The target is a DUF1311 domain-containing protein from Ramlibacter.

Target sequence: MSENRRTAAIALAFAFLPASGRGDGPADDLPVCCNVVVDSYRNYTRQALDRCRRSVRLRPHERVETDDSAKMRNCIAAGTRESRARLTPALRALRTRGARDALKHYHDIFETTLAGVEPTLEEPVAAYEQRQSSLRHSLAHAWTRFELEER

Starting minibinder sequence: SDEEILEQLEQFEEEYDELMEEYGEEYEEYLEANGIELYAEDLSPFTDDELIWMIQLALRYMAATSDEDKFLYYFAQFADALHALEKSMAAR

Here is the predicted structure of the unmutated complex.
């Protein structure tokens, strides 16, 4: 359809863009997929990990400590429940089986990563940090696989 | 705050009306041709802030694309998220 019609939509969409300086590039072209429901689901998984990690204390050459183990376990349980709830509509928004399977794989890795926020018994900080790095790498890799399937 | 959300909702509804005025025929043809049922997705797990974020993303993607099929696809996503936000605010 005509470029003039899109020009009107473009002008109105700019009225709704955030006023902050966050959008530095063209359309803030992060590797955000073309599906806003999946993007919101993924953003939730990142927020849940960040939220639950706040209970963990890391001091060099010591064992990992948690401020409140029950609070951390409740955070992990809530993050698991809430991410599953968001996964359902995100999967329905995807059009191919390959993309849906890849997002399910991402979610499986996410649940493992979220559960891994809880330290094991008497875990040294160095071992905990190495384990967290490995889990984050696996999760990032699973997202890259999803992006390839979504294309 | 609820008052801020209601103000944003009104602005989004005005945008929807303008888009329907300009693109409504093409949009409805696109939905029919692709077998898309509006409001079929249950977005109730998402918070109001997440729904607002989806609306803003969809509008941004509409503004950024020159591909008409993608534009109409994002328009449908905008409409679904807007409808979910309307339902959330009506339930209060």
């Amino acid at each position: 359809m005509s470029e003039n019609r899109r020009t009107a939509a473009i002008a109105l969409a700019f009225a709704f863009l955030p006023a902050s300086g966050r959008g530095d590039g063209p359309a803030d072209d992060l590797p955000v997929c073309c599906n806003v429901v999946v993007d919101s689901y993924r953003n939730y998984t990142r927020q849940a990990l960040d939220r639950c990690r706040r209970s963990v204390r890391l001091r060099p050459h010591e064992r990992v400590e948690t401020d409140d183990s029950a609070k951390m376990r409740n955070c992990i349980a809530a993050g698991t429940r809430e991410s599953r709830a968001r996964l359902t509509p995100a999967l329905r928004a995807l059009r191919t089986r390959g993309a849906r399977d890849a997002l399910k794989h991402y979610h499986d890795i996410f649940e493992t990563t979220l559960a891994g926020v809880e330290p094991t018994l008497e875990e040294p900080v160095a071992a905990y940090e190495q384990r967290q790095s490995s889990l984050r790498h696996s999760l990032a890799h699973a997202w890259t696989r999803f992006e390839l399937e979504e294309r | 705050s609820d008052e801020e959300i209601l103000e944003q909702l009104e602005q989004f509804e005005e945008e929807y009306d303008e888009l329907m005025e300009e693109y409504g025929e093409e949009y409805e043809e696109y939905l029919e041709a692709n077998g898309i049922e509006l409001y079929a997705e249950d977005l109730s797990p998402f918070t109001d802030d997440e729904l607002i974020w989806m609306i803003q993303l969809a509008l941004r993607y509409m503004a950024a694309t020159s591909d008409e099929d993608k534009f109409l696809y994002y328009f449908a996503q905008f409409a679904d998220a807007l409808h979910a936000l309307e339902k959330s605010m009506a339930a209060r």

All structures and binding effects described here are computed, and none has been measured.

Q: Does changing the binder's Asp17 to Glu leave its predicted affinity intact?

A: Yes, predicted affinity is intact. Position 17 sits in the binder's first helix, and neither side chain makes steady contact with the target. The replacement keeps the negative charge and adds a single methylene group, so the target probably encounters much the same surface. The starting design remains the reference, the best design so far and the one on which the next variant is built.

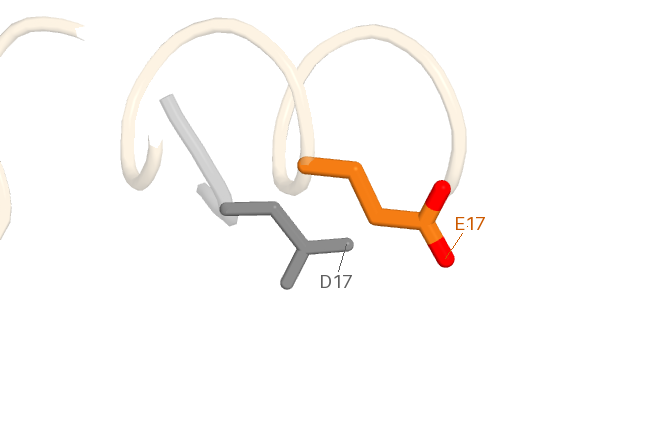
Asp17 to Glu, with the old side chain in gray and the new one in orange; target residues, blue in these close-ups, are too distant to be drawn here. The close-ups each come from a single predicted structure, whose polar contacts are dashed; some don't hold up in repeat predictions, and the text doesn't count them.

Q: Can the Glu15 to Ile variant out-bind the reference in the model?

A: Yes, it is predicted to. Glu15, also in the first helix, only grazes the target's Ala9, Leu12, Ala13 and Phe16. These form a nonpolar face on the target's N-terminal stretch, with nothing to compensate a carboxylate for the water it would shed there. Isoleucine rests against the target's Leu12 and Phe16, and this better hydrophobic match is the likely source of the gain. Elsewhere, the binder's Gln77 picks up a hydrogen bond to the backbone of the target's Cys34. Ile15 is carried forward in the new reference.

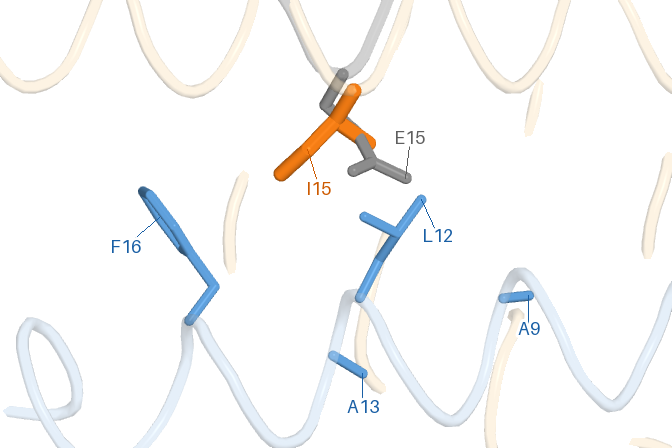
Glu15 to Ile, shown with the target's Ala9, Leu12, Ala13 and Phe16.

Q: Is Tyr61 to Arg, in the binder's second helix, a predicted upgrade?

A: Yes, the model makes it an upgrade. The tyrosine lies against the target's Pro31 and Val36 and forms a hydrogen bond with its Asp39. Arginine gives up that packing but meets Asp39 with a full positive charge, forming a salt bridge.

The binder also shifts on the target. Its Lys70 and Tyr73 come to rest on the target's Val32, while its Tyr23 and Thr65 lose hydrogen bonds to the target's Arg6 and its Ala63 leaves the target's Ile10. The charge pairing is a plausible reason for the improvement, though the new position may contribute too. The reference now carries Ile15 and Arg61.

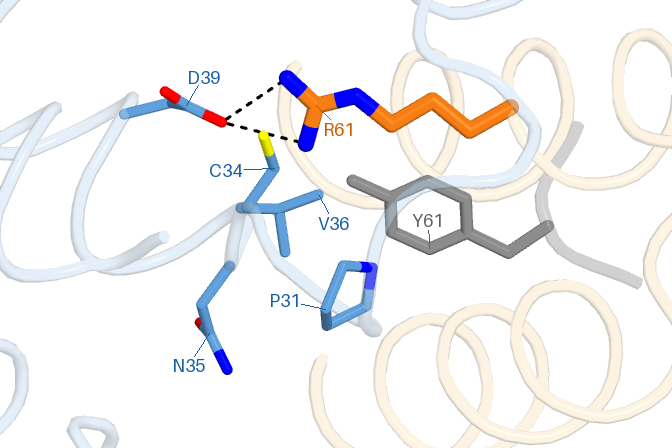
Tyr61 to Arg, shown with the target's Pro31, Cys34, Asn35, Val36 and Asp39.

Q: Does the binder's computed affinity survive Lys70 to Glu, in the third helix?

A: Yes, it comes through about the same. Lys70 hydrogen bonds to the backbone of the target's Ala27 and Leu30 and leans on its Val32. Glutamate cannot donate such bonds to backbone carbonyls, and it finds no steady partner. The binder moves, and its Tyr73 also comes off the target's Val32. Since all this costs nothing evident, these contacts probably contribute little. The reference keeps Lys70.

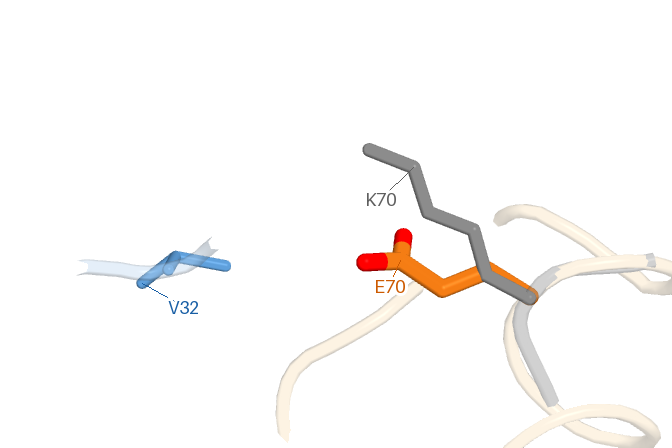
Lys70 to Glu near the target's Val32, with the old binder laid onto the new pose.

Q: Is the Gln8 to Leu variant expected to out-bind the reference?

A: No, the prediction is a tie. Position 8 lies early in the binder's first helix, where neither glutamine nor leucine holds a contact with the target. The binder settles differently, with its Tyr74 gaining a hydrogen bond to the backbone of the target's Val32, while its Tyr73 stops packing on that valine and its Ala63 parts from the target's Phe14. A greasier side chain seems to offer little when it has nothing to lie against, and Gln8 stays.

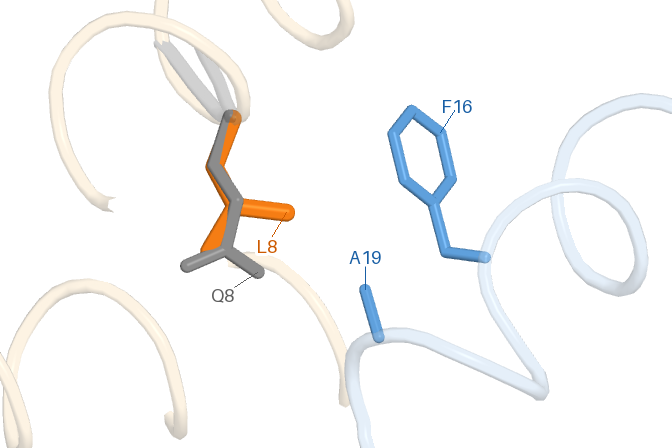
Gln8 to Leu near the target's Phe16 and Ala19, with the old binder laid onto the new pose.

Q: Does Leu57 to Tyr, in the binder's second helix, count as an upgrade in the model?

A: No, it is a large predicted downgrade. Leu57 fits against the target's Val36 and Asp39, one helical turn from the binder's Arg61. Tyrosine keeps only the Val36 contact, and the binder is displaced. The salt bridge between Arg61 and the target's Asp39 breaks, and the binder's Trp53 and Lys70 lose their packing on the target's Asn43 and Val32, respectively.

A new hydrogen bond from the binder's Tyr23 to the backbone of the target's Arg5 does not make up the difference. The likely problem is that the long, rigid ring cannot fit here without disturbing its neighbors. Leu57 is retained.

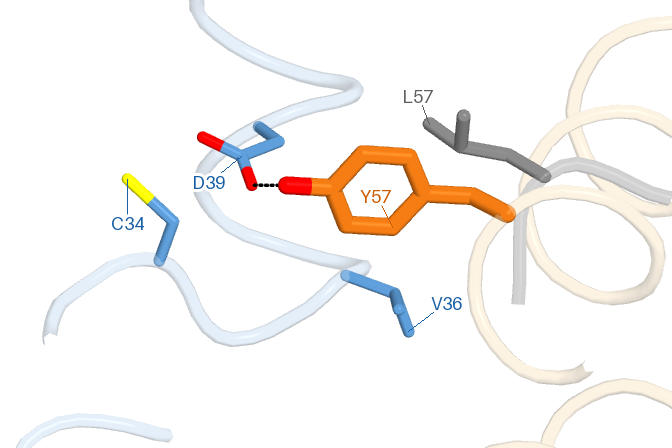
Leu57 to Tyr, shown with the target's Cys34, Val36 and Asp39.

Q: Does Gln56 to Thr leave the binder's modelled affinity intact?

A: Yes, the model shows little change. Although it is next to Leu57 in the second helix, Gln56 merely brushes the target's Phe16, and the shorter, branched threonine merely brushes the target's Leu17. The binder shifts and its Tyr73 slips off the target's Val32. Neither side chain at position 56 appears to supply much grip, and the reference is unchanged.

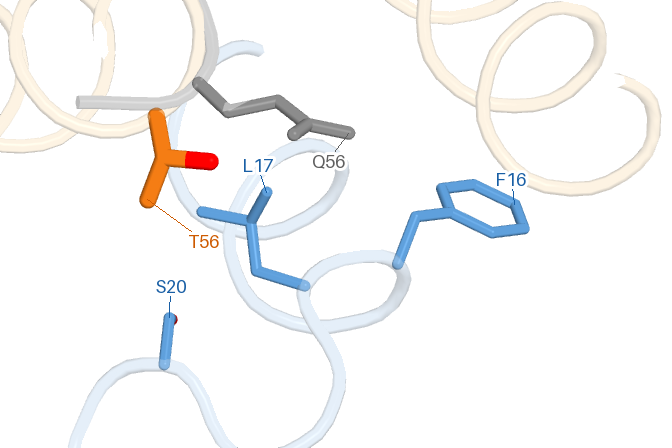
Gln56 to Thr, shown with the target's Phe16, Leu17 and Ser20.

Q: Can the Leu57 to Ala variant beat the reference on predicted binding?

A: No, it ties in the prediction. Where leucine packs against the target's Val36 and Asp39, alanine's methyl group hardly reaches Val36. The binder moves, and its Trp53 and Ala63 lose contact with the target's Asn43 and Phe14, respectively.

Taken with the tyrosine variant, this suggests that position 57 tolerates empty space much better than extra bulk. Both variants lose the Trp53 contact with Asn43, so that loss alone is unlikely to explain tyrosine's poor showing. Only tyrosine breaks the binder's salt bridge to Asp39. The reference keeps its leucine.

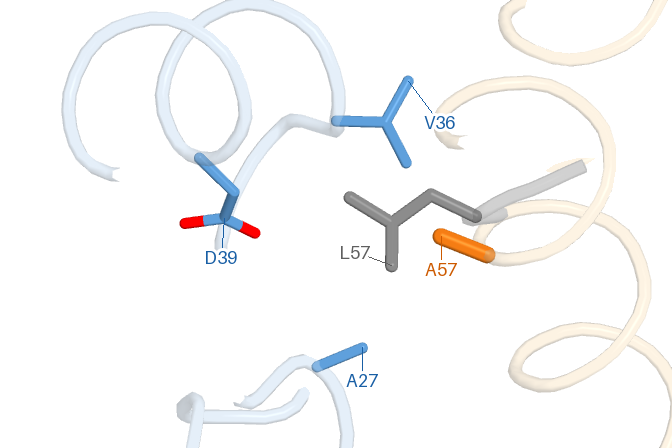
Leu57 to Ala, shown with the target's Ala27, Val36 and Asp39.

Q: Is Glu41 to Ile, in the loop between the binder's first and second helices, a computed upgrade?

A: Yes, a predicted upgrade. Glu41 lies against the target's Arg92 but, despite the opposite charges, forms no steady salt bridge with it. Isoleucine keeps the Arg92 contact and also covers the target's Pro89 and Ala93. A proline ring, an alanine methyl and the hydrocarbon stem of an arginine make a good seat for a branched nonpolar side chain, which probably explains the gain.

The binder shifts as well. Its Leu19 and Leu59 now meet the target's Ile10 and Phe14, respectively, while its Ile15 leaves the target's Leu12 and its Tyr73 leaves the target's Val32. Ile41 joins Ile15 and Arg61 in the reference.

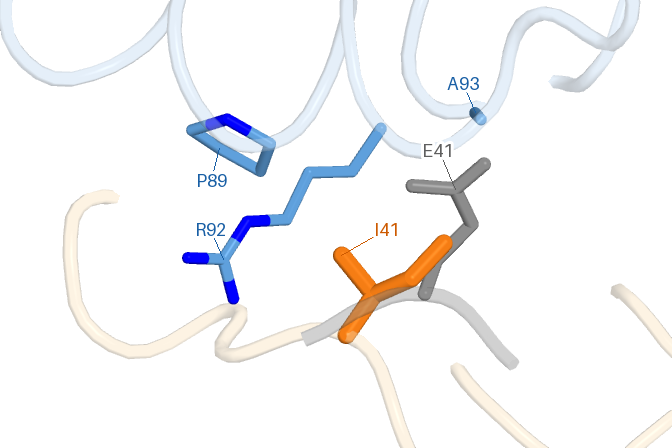
Glu41 to Ile, shown with the target's Pro89, Arg92 and Ala93.

Q: Is predicted affinity preserved when the binder's Gln56 goes to Asn?

A: Yes, it is essentially preserved. In the current reference, this second-helix glutamine rests on the target's Leu17. Asparagine has the same amide on a shorter stem and makes no lasting contact. The binder repositions, and its Leu59 loses the target's Phe14. As with threonine, shortening position 56 makes little difference, which suggests that even the closer contact with Leu17 is dispensable. Gln56 stays.

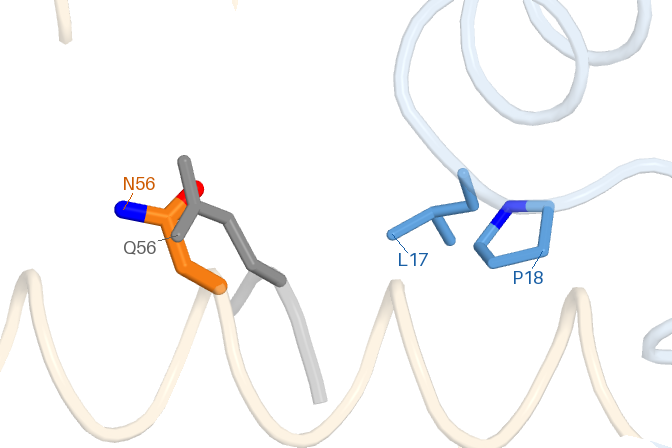
Gln56 to Asn, shown with the target's Leu17 and Pro18.

Q: Does the model have the Arg60 to Trp variant out-binding the reference?

A: No, the two are predicted to be about level. Arg60, in the binder's second helix, only skims the target's Phe14, Pro18 and Ala19. Tryptophan spreads its broad ring over the target's Phe14, Leu17 and Gly21, a chemically sensible match.

However, the binder's Leu59 loses its own contact with Phe14, and its Leu19 comes off the target's Ile10. The binder's Arg61 also gives up a hydrogen bond to the backbone of the target's Cys34, while its Gln77 gains one. The new packing may simply be traded for old, and Arg60 remains in the reference.

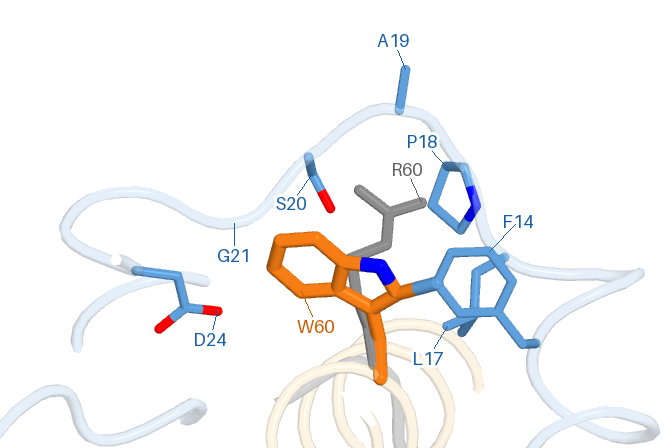
Arg60 to Trp, shown with target residues including Phe14, Leu17, Pro18, Ala19 and Gly21.

Q: Is Gln77 to Asn, in the binder's third helix, expected to be an upgrade?

A: No, it is more of a sidegrade in the model. Both residues pack against the target's Asn35 and Val36 and hydrogen bond to the Val36 backbone, so the shorter amide appears able to do the same job. The binder's Tyr73 gains packing on the target's Cys34 and Asn35, while its Leu19 loses the target's Ile10. The reference keeps Gln77.

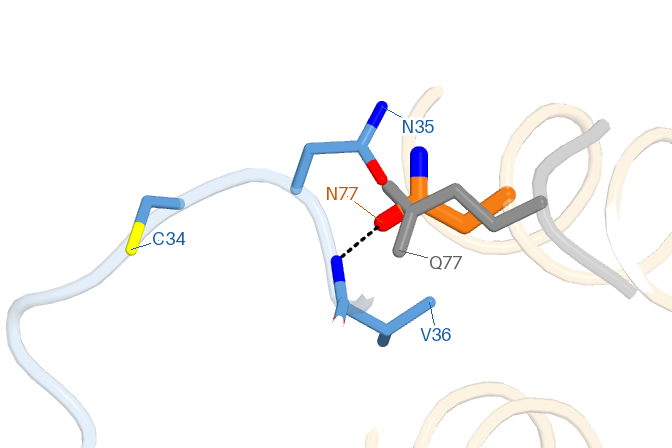
Gln77 to Asn, shown with the target's Cys34, Asn35 and Val36.

Q: Does Phe46 to Glu leave the binder's computed affinity intact?

A: No, predicted affinity drops. Phe46 sits in the loop before the binder's second helix and nestles between two target helices, touching Val37 and Ser40 on one and Arg86 and Pro89 on the other. Glutamate replaces all that packing with a hydrogen bond to Ser40, and it forms no salt bridge with Arg86. The binder's Leu19 and Leu59 also lose the target's Ile10 and Phe14, respectively.

Those distant contacts can vanish without a penalty, as they do with tryptophan at position 60. The likelier cause is therefore local, with a charged group occupying a site that suits an aromatic ring. Phe46 is retained.

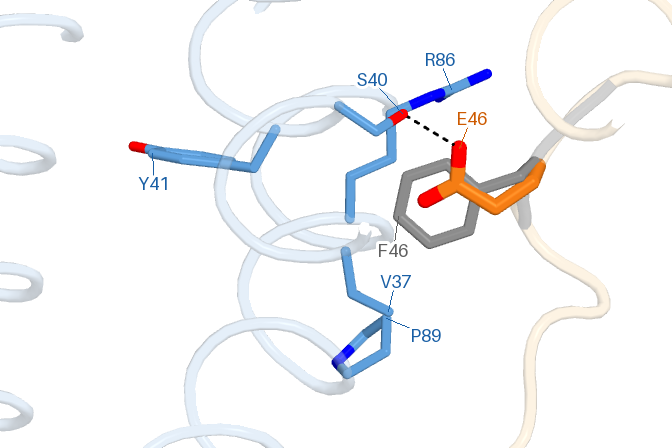
Phe46 to Glu, shown with the target's Val37, Ser40, Tyr41, Arg86 and Pro89.

Q: Can the Thr65 to Glu variant bind more tightly than the reference in the prediction?

A: No, it is a computed tie. Thr65, in the loop between the binder's second and third helices, hydrogen bonds through its backbone to the target's Arg6. With glutamate, the binder shifts and this position has no steady contact. The binder's Ile15 packs on the target's Leu12 and Phe16, while its Leu19 and Leu59 let go of the target's Ile10 and Phe14. These exchanges along the target's N-terminal stretch may roughly cancel, and Thr65 stays.

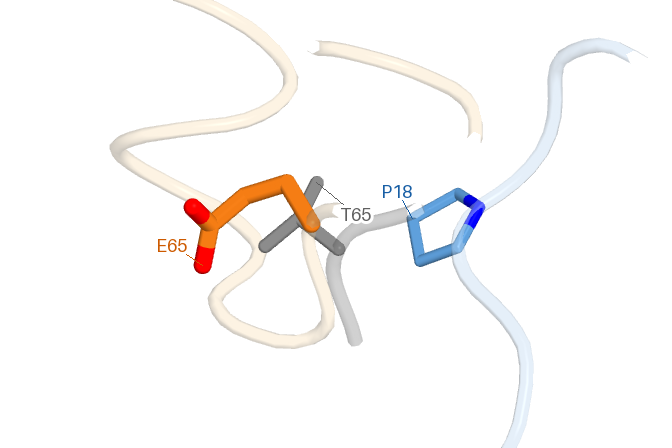
Thr65 to Glu, shown with the target's Pro18.

Q: Is Glu18 to Trp, in the binder's first helix, a predicted upgrade?

A: No, the model calls it a sidegrade. Glu18 makes only glancing contact with the target's Ala9. Tryptophan packs against that alanine, but the binder's neighboring Leu19 loses the target's Ile10. An alanine offers a large ring little surface to bury, so any benefit may be small and offset by the loss next door. The reference keeps Glu18.

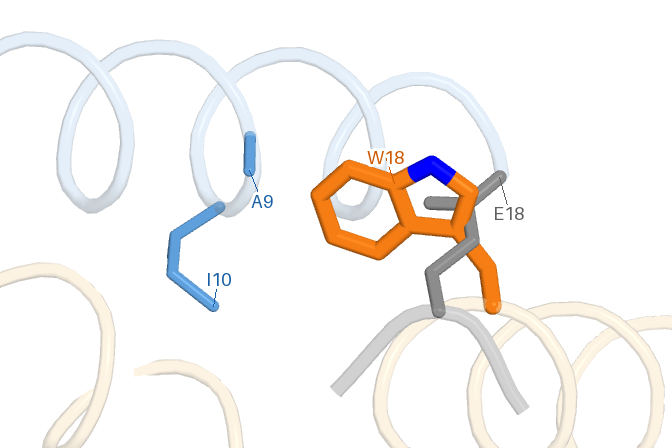
Glu18 to Trp, shown with the target's Ala9 and Ile10.

The best design overall combines Glu15 to Ile, Tyr61 to Arg and Glu41 to Ile. It is predicted to bind far better than the starting design, and its interface is modelled with confidence.

Final minibinder sequence: SDEEILEQLEQFEEIYDELMEEYGEEYEEYLEANGIELYAIDLSPFTDDELIWMIQLALRRMAATSDEDKFLYYFAQFADALHALEKSMAAR

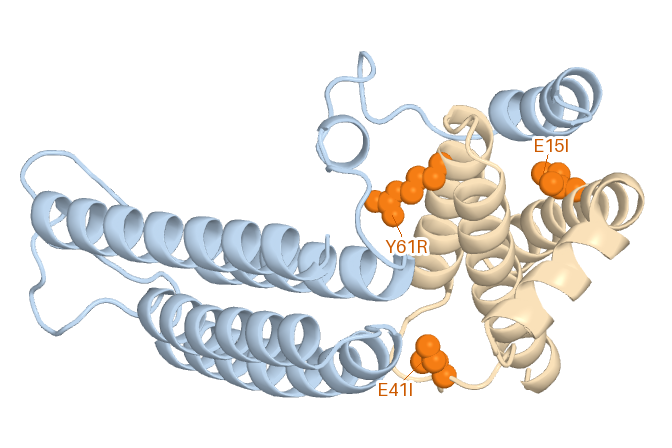
The whole final complex, with the target in pale blue, the binder in pale orange and the side chains that differ from the start as orange spheres.

For this target, the predictions favor nonpolar side chains where there is a surface ready to receive them. The binder's loop supplies Phe46 between the target's Val37, Ser40, Arg86 and Pro89, and Ile41 over its Pro89, Arg92 and Ala93. Ile15 suits the nonpolar face of the target's N-terminal stretch, where it ends up against Ala13. Glutamate is predicted to do worse at each of these positions, even where a target arginine is close by.

Around the target's Val36 and Asp39, the predictions favor a positive charge at binder position 61 to pair with the aspartate, and a modest side chain, leucine or alanine, at 57. Either glutamine or asparagine serves at binder position 77, bonding to the target's backbone. The binder's Trp53 and Met54 also pack on the helix bearing Val36 and Asp39, and its Glu50 pairs with the target's Arg86, although no variant tests these residues.

The replacements tried at binder positions 8, 17, 18, 56, 60, 65 and 70 make little predicted difference, even when they add contacts. What the predictions most clearly advise against is exchanging the ring at 46 for a negative charge and, above all, crowding position 57 with a side chain as bulky as tyrosine.